# Mutating an antibody Fv against a Halosimplex selenoprotein

The starting design is an antibody Fv whose heavy and light chains both rest against a putative selenoprotein from Halosimplex, or possibly one domain of it. Every structure and every effect on binding described here is a computed estimate, and none has been measured.

Target sequence: MTTVTLTYCVPCGFRERALDTQQAILTSLEGQIDRFELVMGDHGVFRVEVGDEIVYDKERDTFDIDAIVRTVRGEL

Starting design: VH: EVKLVESGGGLGQPGGSLRLSCATSGFTFSDFDMNWARQPPGKALEWLGFILSKNLKETTEYSASVKGRFTISRDNSQGILYLQMNTLRAEDSATYYCARQDRVPIDYWGQGTSVTVSS VL: DVLMTQTPLSLPVSLGDQASISCRFSQSSLSSNLRRRFEWYLQKSGQSPKLLIYKASKRASGVPDRFSGSGSGTDFTLKISRVEAEDLGVYYCFQDLYKSATFGGGTKLEIK

This is the structural model for those sequences.
Amino acid sequence: MTTVTLTYCVPCGFRERALDTQQAILTSLEGQIDRFELVMGDHGVFRVEVGDEIVYDKERDTFDIDAIVRTVRGEL
Amino acid sequence: EVKLVESGGGLGQPGGSLRLSCATSGFTFSDFDMNWARQPPGKALEWLGFILSKNLKETTEYSASVKGRFTISRDNSQGILYLQMNTLRAEDSATYYCARQDRVPIDYWGQGTSVTVSS
Amino acid sequence: DVLMTQTPLSLPVSLGDQASISCRFSQSSLSSNLRRRFEWYLQKSGQSPKLLIYKASKRASGVPDRFSGSGSGTDFTLKISRVEAEDLGVYYCFQDLYKSATFGGGTKLEIK
């Protein structure tokens, strides 16, 4: 069972960015994903995980949707 | 058996053009990212660019050394990868490789085709 | 603007020696995830490159366990525990996390 999780800070106004990121991942990779979770968070979080692996974290990574999609694909 | 065979190499003139082809077999071509790389005689490998799989919309990227002069394309129905080389320069003389990328690593390489650009 | 510095450029060894090859990526602010798209290749004389290690530490099919890769952040190492004659050639590191993929400059593993 392959789960992709996108956690984003609600009060930070990251909803549009989260939905854009989700759409990019699903457009290319939905056939290889069993479950996609959007998780509402706070304190500036914006994180993408494949299973237990963090593949994007706003605090440590440059935001690049194409890089995120390719990294997610590589962990599926 | 995965096979990649480059062709179309040879002698080019400065300012001219060449088109290289990479014929593939033994795998579902449209599922894979594809890369071009080159190696001048006695020198290091140089990545030139990629074209992503059909699912990733066949997006292309290029190294700064060839961007604007070279174009990568693919024919998914025939399983052929192309490199259109325009505005050739002497420094483009090299062996050119096509290579398959299986999501993360480049896992198969062709044997290469030689390009010589006369000065 | 991404620079990959591979050292050493030449690594003379005797058969049976350990060997260690390093790659350092210039942009330290880039990503904790470079390891997920970092590879090592071997090119023997007159041949095309062959994959050795992917995702920084995973051996490709058929690669002996004397090859090991490690590293994180921007600093990566390939080690060969006991060099054999079939290991001679030029080693390249490679990354493609960002659009502008890059090979390192190469390390020639050769007999003293």

Residues are numbered sequentially along each chain. Binder residues are labelled heavy or light, and all others belong to the target.

The Fv straddles the target's last helix, which carries R70, R73, G74 and E75. Heavy D33 and light D96 form salt bridges with R73 and R70, respectively, while light K55 pairs with E75. CDR-L1 lies along the strand at E53 to V55 and reaches D61 in the following loop. On the other side, the heavy chain touches S28 and Q32 in a second helix. This design is the first current lead, and each variant is made from the lead of the moment and compared with it.

## Light R36D

With light R36D, the binder is predicted to grip the target far worse. The original arginine in CDR-L1 forms salt bridges with E53 and E75, hydrogen bonds to the I54 backbone and packs against V55. Aspartate is much shorter and would bring a negative charge toward those glutamates. That mismatch may be why no reliable binding pose emerges, and the arginine stays.

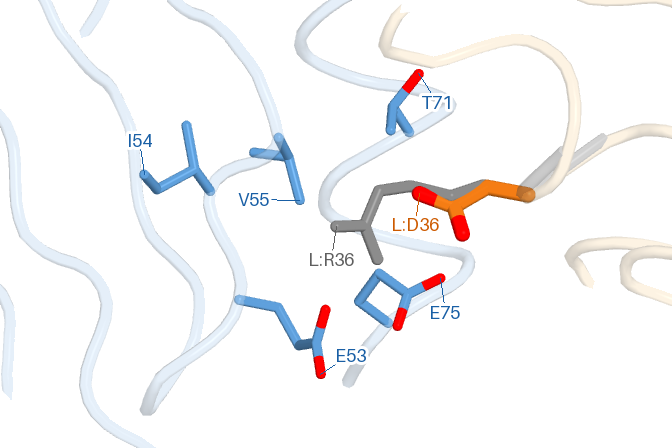
Light R36D, with the variant laid onto the earlier pose, near target E53, I54, V55 and E75; in the close-ups, old side chains are gray, new ones orange and target residues blue. In every panel, a dashed line is a polar contact in that particular model; only those that persist from model to model count as bonds in the text.

## Light N33R + light R37L

With light N33R + light R37L installed, the design is expected to be a far inferior binder. Light N33 hydrogen bonds to D61 and the V55 backbone, whereas arginine here only grazes them. Light R37 hydrogen bonds to the R70 backbone, and leucine keeps no steady contact. Removing a positive charge near R70 and R73 might seem helpful, but the lost hydrogen bonds appear to matter more. The two effects cannot be separated, and both mutations are dropped.

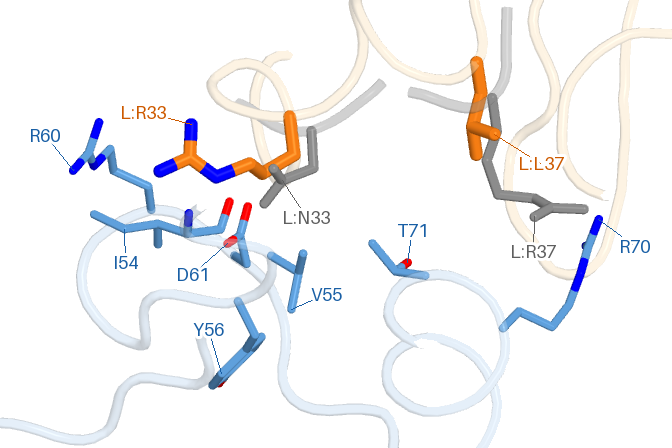
Light N33R + light R37L near target V55, D61 and R70.

## Heavy D33E + light S32W

The heavy D33E + light S32W variant shows essentially unchanged predicted binding. The longer glutamate in CDR-H1 reaches R70 as well as R73. Tryptophan in CDR-L1 spreads over I54, V55, D57, R60 and D61, and hydrogen bonds to D61, which the serine engaged through its backbone. However, neighboring light N33 loses its V55 packing and its bond to D61. The gains and losses may cancel, and the current lead stands.

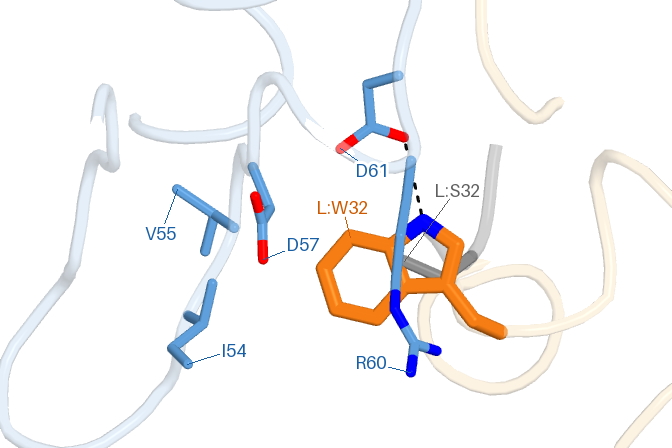
Light S32W near target I54, V55, D57, R60 and D61.

## Heavy L56F + light S32A

With heavy L56F + light S32A, the modelled grip on the target is worse. In CDR-H2, leucine packs on S28 and R73, while phenylalanine lies against L29, Q32 and R73. Heavy R103 loses its contacts with Q32 and R73, suggesting that the ring competes for the same space. The light-chain alanine keeps the backbone bond to D61 and adds contact with R60. Either mutation could be responsible for the decline, and neither is kept.

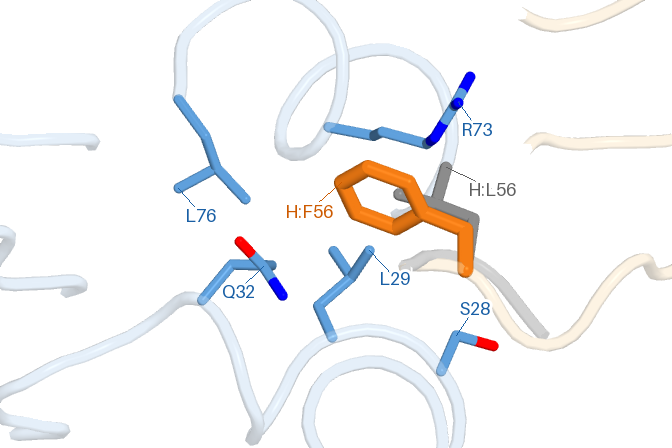
Heavy L56F, with the old binder laid onto the new pose, near target S28, L29, Q32 and R73.

## Light R37Y

With light R37Y installed, the Fv is predicted to be a far inferior binder, and it finds no dependable pose. Tyrosine, like the earlier leucine, removes the positive charge beside R70 and R73 without bringing a benefit. A plausible reading is that this spot suits a long, flexible, polar side chain that can reach the helix backbone. Light R37 is retained.

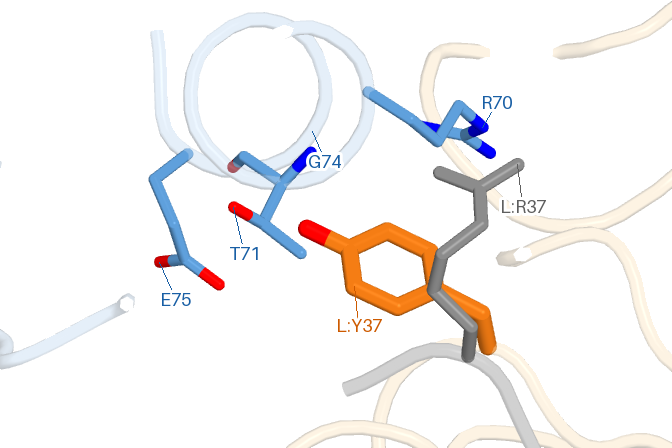
Light R37Y near target R70, T71, G74 and E75.

## Light S31G + light D96T

The light S31G + light D96T variant shows greatly reduced binding in the prediction. Glycine lacks the hydroxyl with which light S31 bonds to D61. In CDR-L3, threonine cannot reproduce the salt bridge from light D96 to R70 and scarcely meets that residue. Light N33 and light R37 also lose hydrogen bonds, so the disturbance seems to spread along CDR-L1. The pair is discarded, with the share of each mutation unknown.

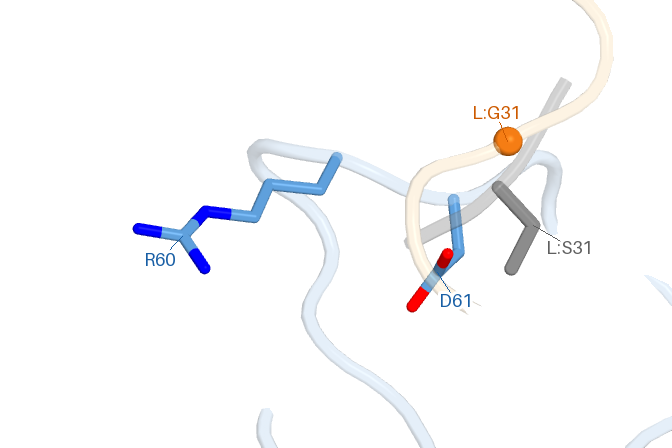
Light S31G near target R60 and D61.

## Heavy F29L

With heavy F29L, the binder is predicted to grip the target better. Neither residue at this CDR-H1 position makes steady contact with the target, so the contacts offer no direct explanation. This side chain usually points into the antibody and supports its loops, and a smaller one may let them settle differently. In keeping with that idea, heavy N55 gains a hydrogen bond to the S28 backbone. The variant becomes the current lead.

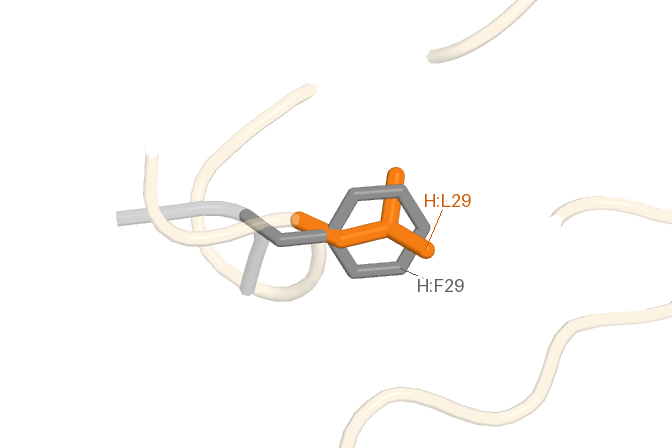
Heavy F29L, with no target residue close enough to be drawn.

## Light L97D

With light L97D installed, the design is expected to be a far inferior binder. In the current lead, the backbone of light L97 hydrogen bonds to R70. An acid near an arginine looks attractive, yet the aspartate makes no steady target contact. R70 instead gains contacts with heavy D33, heavy F50 and light Y98. Replacing a hydrophobic residue with a second acid beside light D96 may unsettle CDR-L3, and the leucine stays.

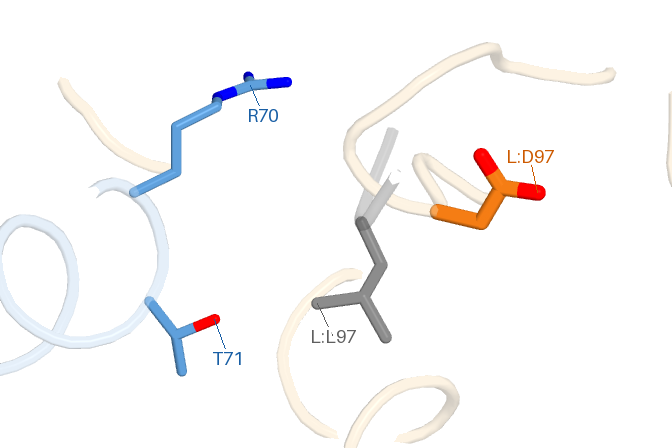
Light L97D near target R70 and T71.

## Light S32V

The light S32V variant shows reduced predicted binding. In the current lead, this serine packs on R60 and bonds to D61 through both backbone and side chain. Valine preserves the packing and the backbone bond but has no side-chain donor. Alanine also lacks one, whereas tryptophan has one, so the earlier variants fit a preference for a donor here, although both carried a second mutation. Serine is retained.

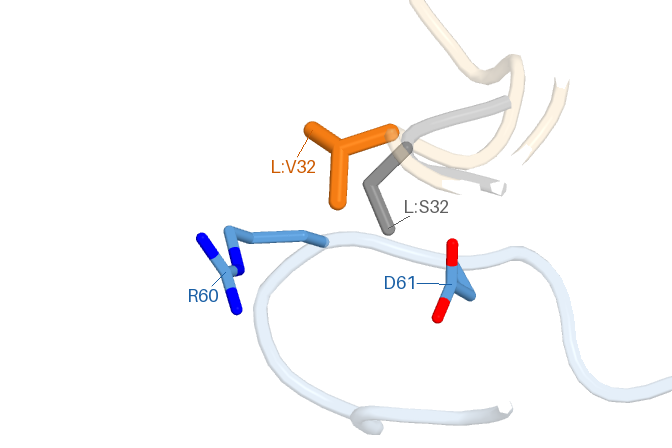
Light S32V near target R60 and D61.

## Heavy N55E

With heavy N55E, the modelled grip on the target is better. The asparagine in CDR-H2 bonds only with S28. Glutamate keeps the bond from its own backbone to S28, adds a hydrogen bond to Q32 and forms a salt bridge with R73. Its length and charge seem well suited to spanning the two helices, even though heavy L56 gives up some packing. The mutation joins heavy F29L in the current lead.

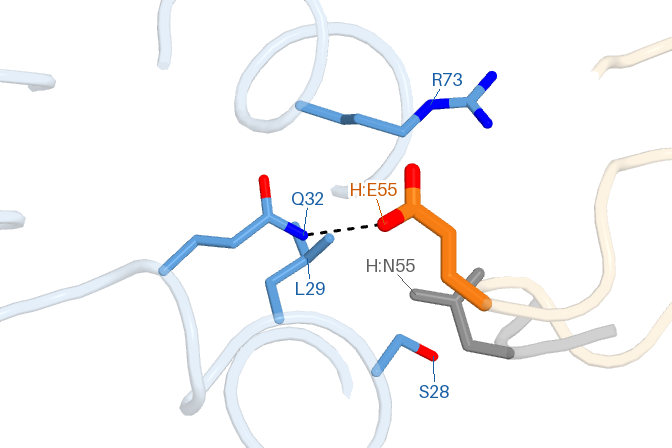
Heavy N55E near target S28, Q32 and R73.

## Heavy E55N + heavy L56T

With heavy E55N + heavy L56T installed, the Fv is predicted to be an inferior binder. Restoring asparagine removes the salt bridge to R73. Threonine adds hydrogen bonds to Q32 and R73, but heavy L52, R103 and V104 all lose packing against the last helix. The result agrees with a useful role for the glutamate, though the threonine may also contribute. The current lead is unchanged.

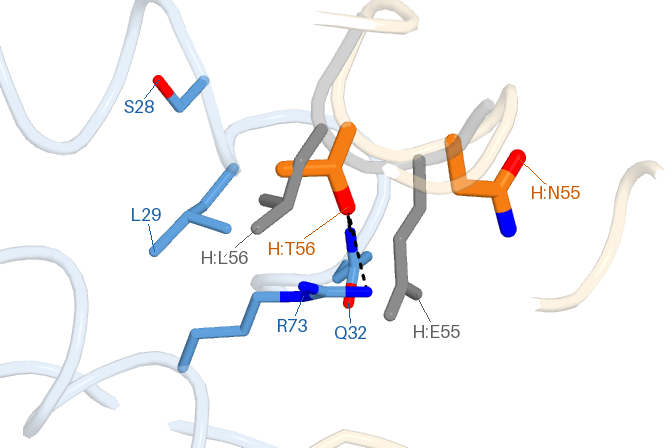
Heavy E55N + heavy L56T, with the old binder laid onto the new pose, near target S28, Q32 and R73.

## Light D96I + light K99N

The light D96I + light K99N variant shows greatly reduced computed binding, with no convincing pose. In the current lead, light D96 bonds to R70 through its backbone, while light K99 only brushes D64, D66 and R70. Suspicion therefore falls on the aspartate, whose replacement by threonine also accompanied a large decline. Neither variant isolates it, and both original residues stay.

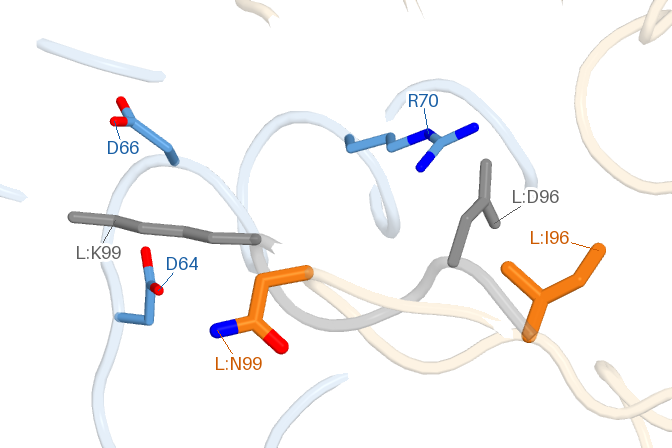
Light D96I + light K99N near target D64, D66 and R70.

## Light N33M

With light N33M, the binder is predicted to grip the target about the same. Methionine gives up the asparagine's side-chain hydrogen bonds to D61 and the V55 backbone, but bonds to D61 through its own backbone and packs among Y56, A67, I68 and T71. Hydrophobic contact apparently makes up for the polar contact lost. With no clear gain, asparagine is kept.

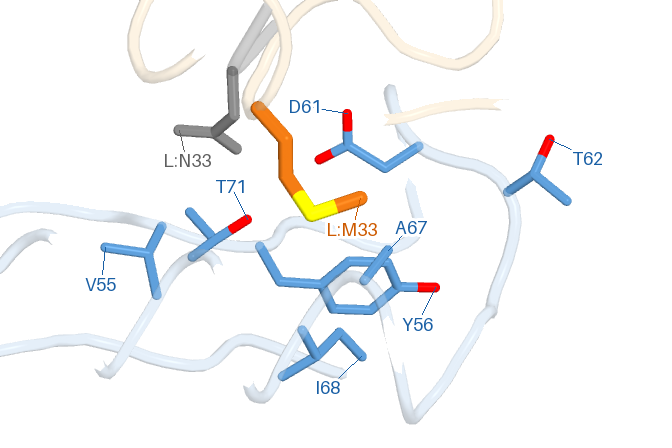
Light N33M near target V55, Y56, D61, A67, I68 and T71.

## Heavy F50W + light Y98V

With heavy F50W + light Y98V installed, the design is expected to be a superior binder. Tryptophan in CDR-H2 packs on R70, as phenylalanine did, and its broader ring may suit the arginine better. In CDR-L3, a tyrosine that only skims D61, T62 and R70 becomes a valine with no steady contact. Light L97 also loses its backbone bond to R70, so the contacts do not readily explain the gain. Both mutations enter the current lead, and neither can be credited alone.

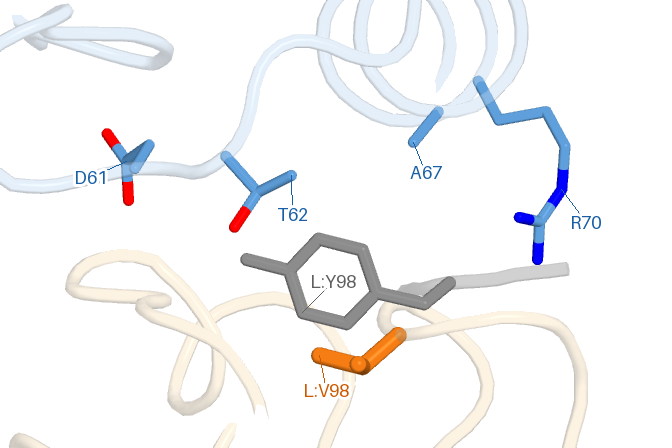
Light Y98V near target D61, T62, A67 and R70.

## Light L30T

The light L30T variant shows about the same predicted binding. Leucine in CDR-L1 packs on D61 and shares a backbone hydrogen bond with T62, whereas threonine barely reaches this loop. These contacts seem to contribute little, and the current lead stands.

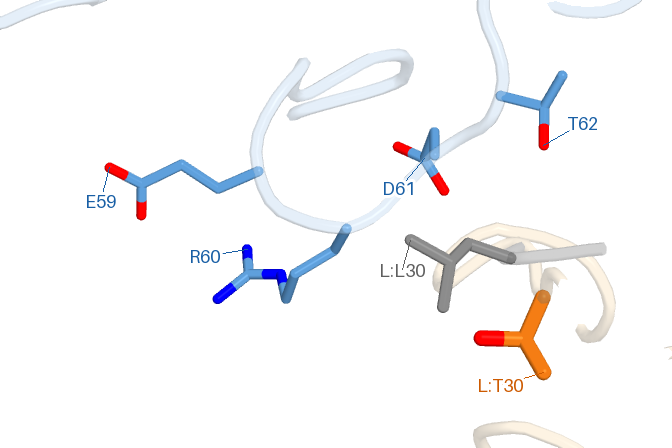
Light L30T near target R60, D61 and T62.

## The final design

The best design carries heavy F29L + heavy F50W + heavy N55E + light Y98V. It is predicted to bind far better than the starting design, and its interface is modelled with confidence.

Final sequence: VH: EVKLVESGGGLGQPGGSLRLSCATSGFTLSDFDMNWARQPPGKALEWLGWILSKELKETTEYSASVKGRFTISRDNSQGILYLQMNTLRAEDSATYYCARQDRVPIDYWGQGTSVTVSS VL: DVLMTQTPLSLPVSLGDQASISCRFSQSSLSSNLRRRFEWYLQKSGQSPKLLIYKASKRASGVPDRFSGSGSGTDFTLKISRVEAEDLGVYYCFQDLVKSATFGGGTKLEIK

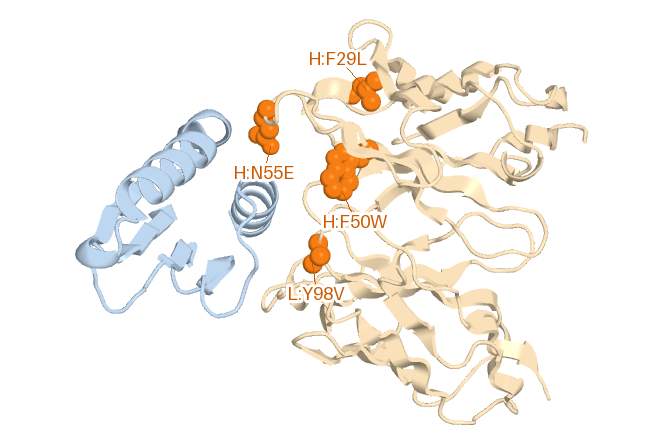
The whole final complex, with the target pale blue, the binder pale orange and the side chains that differ from the start as orange spheres.

## What this target wants from a binder

The predictions favor acids facing the arginines of the last helix: heavy D33 and E55 at R73, and light D96 at R70. Nonpolar side chains pack around these pairs, with heavy W50 and L52 on R70, heavy L56 on R73 and heavy V104 on G74. Behind the interface, leucine is preferred to phenylalanine at heavy 29.

The acidic patch at E53 and E75 calls for long, basic side chains, above all light R36, supported by light R35 and K55. Near D61, the models favor a hydrogen-bond donor at light 32. Light 33 accepts asparagine or methionine, and light 30 tolerates threonine.

The changes to avoid, on these predictions, are an acid at light 36 or 97, valine at light 32, and tyrosine at light 37, where arginine remains preferred despite the like charges nearby. Replacing light D96 or heavy L56 also looks risky, although those changes appear only in paired mutations.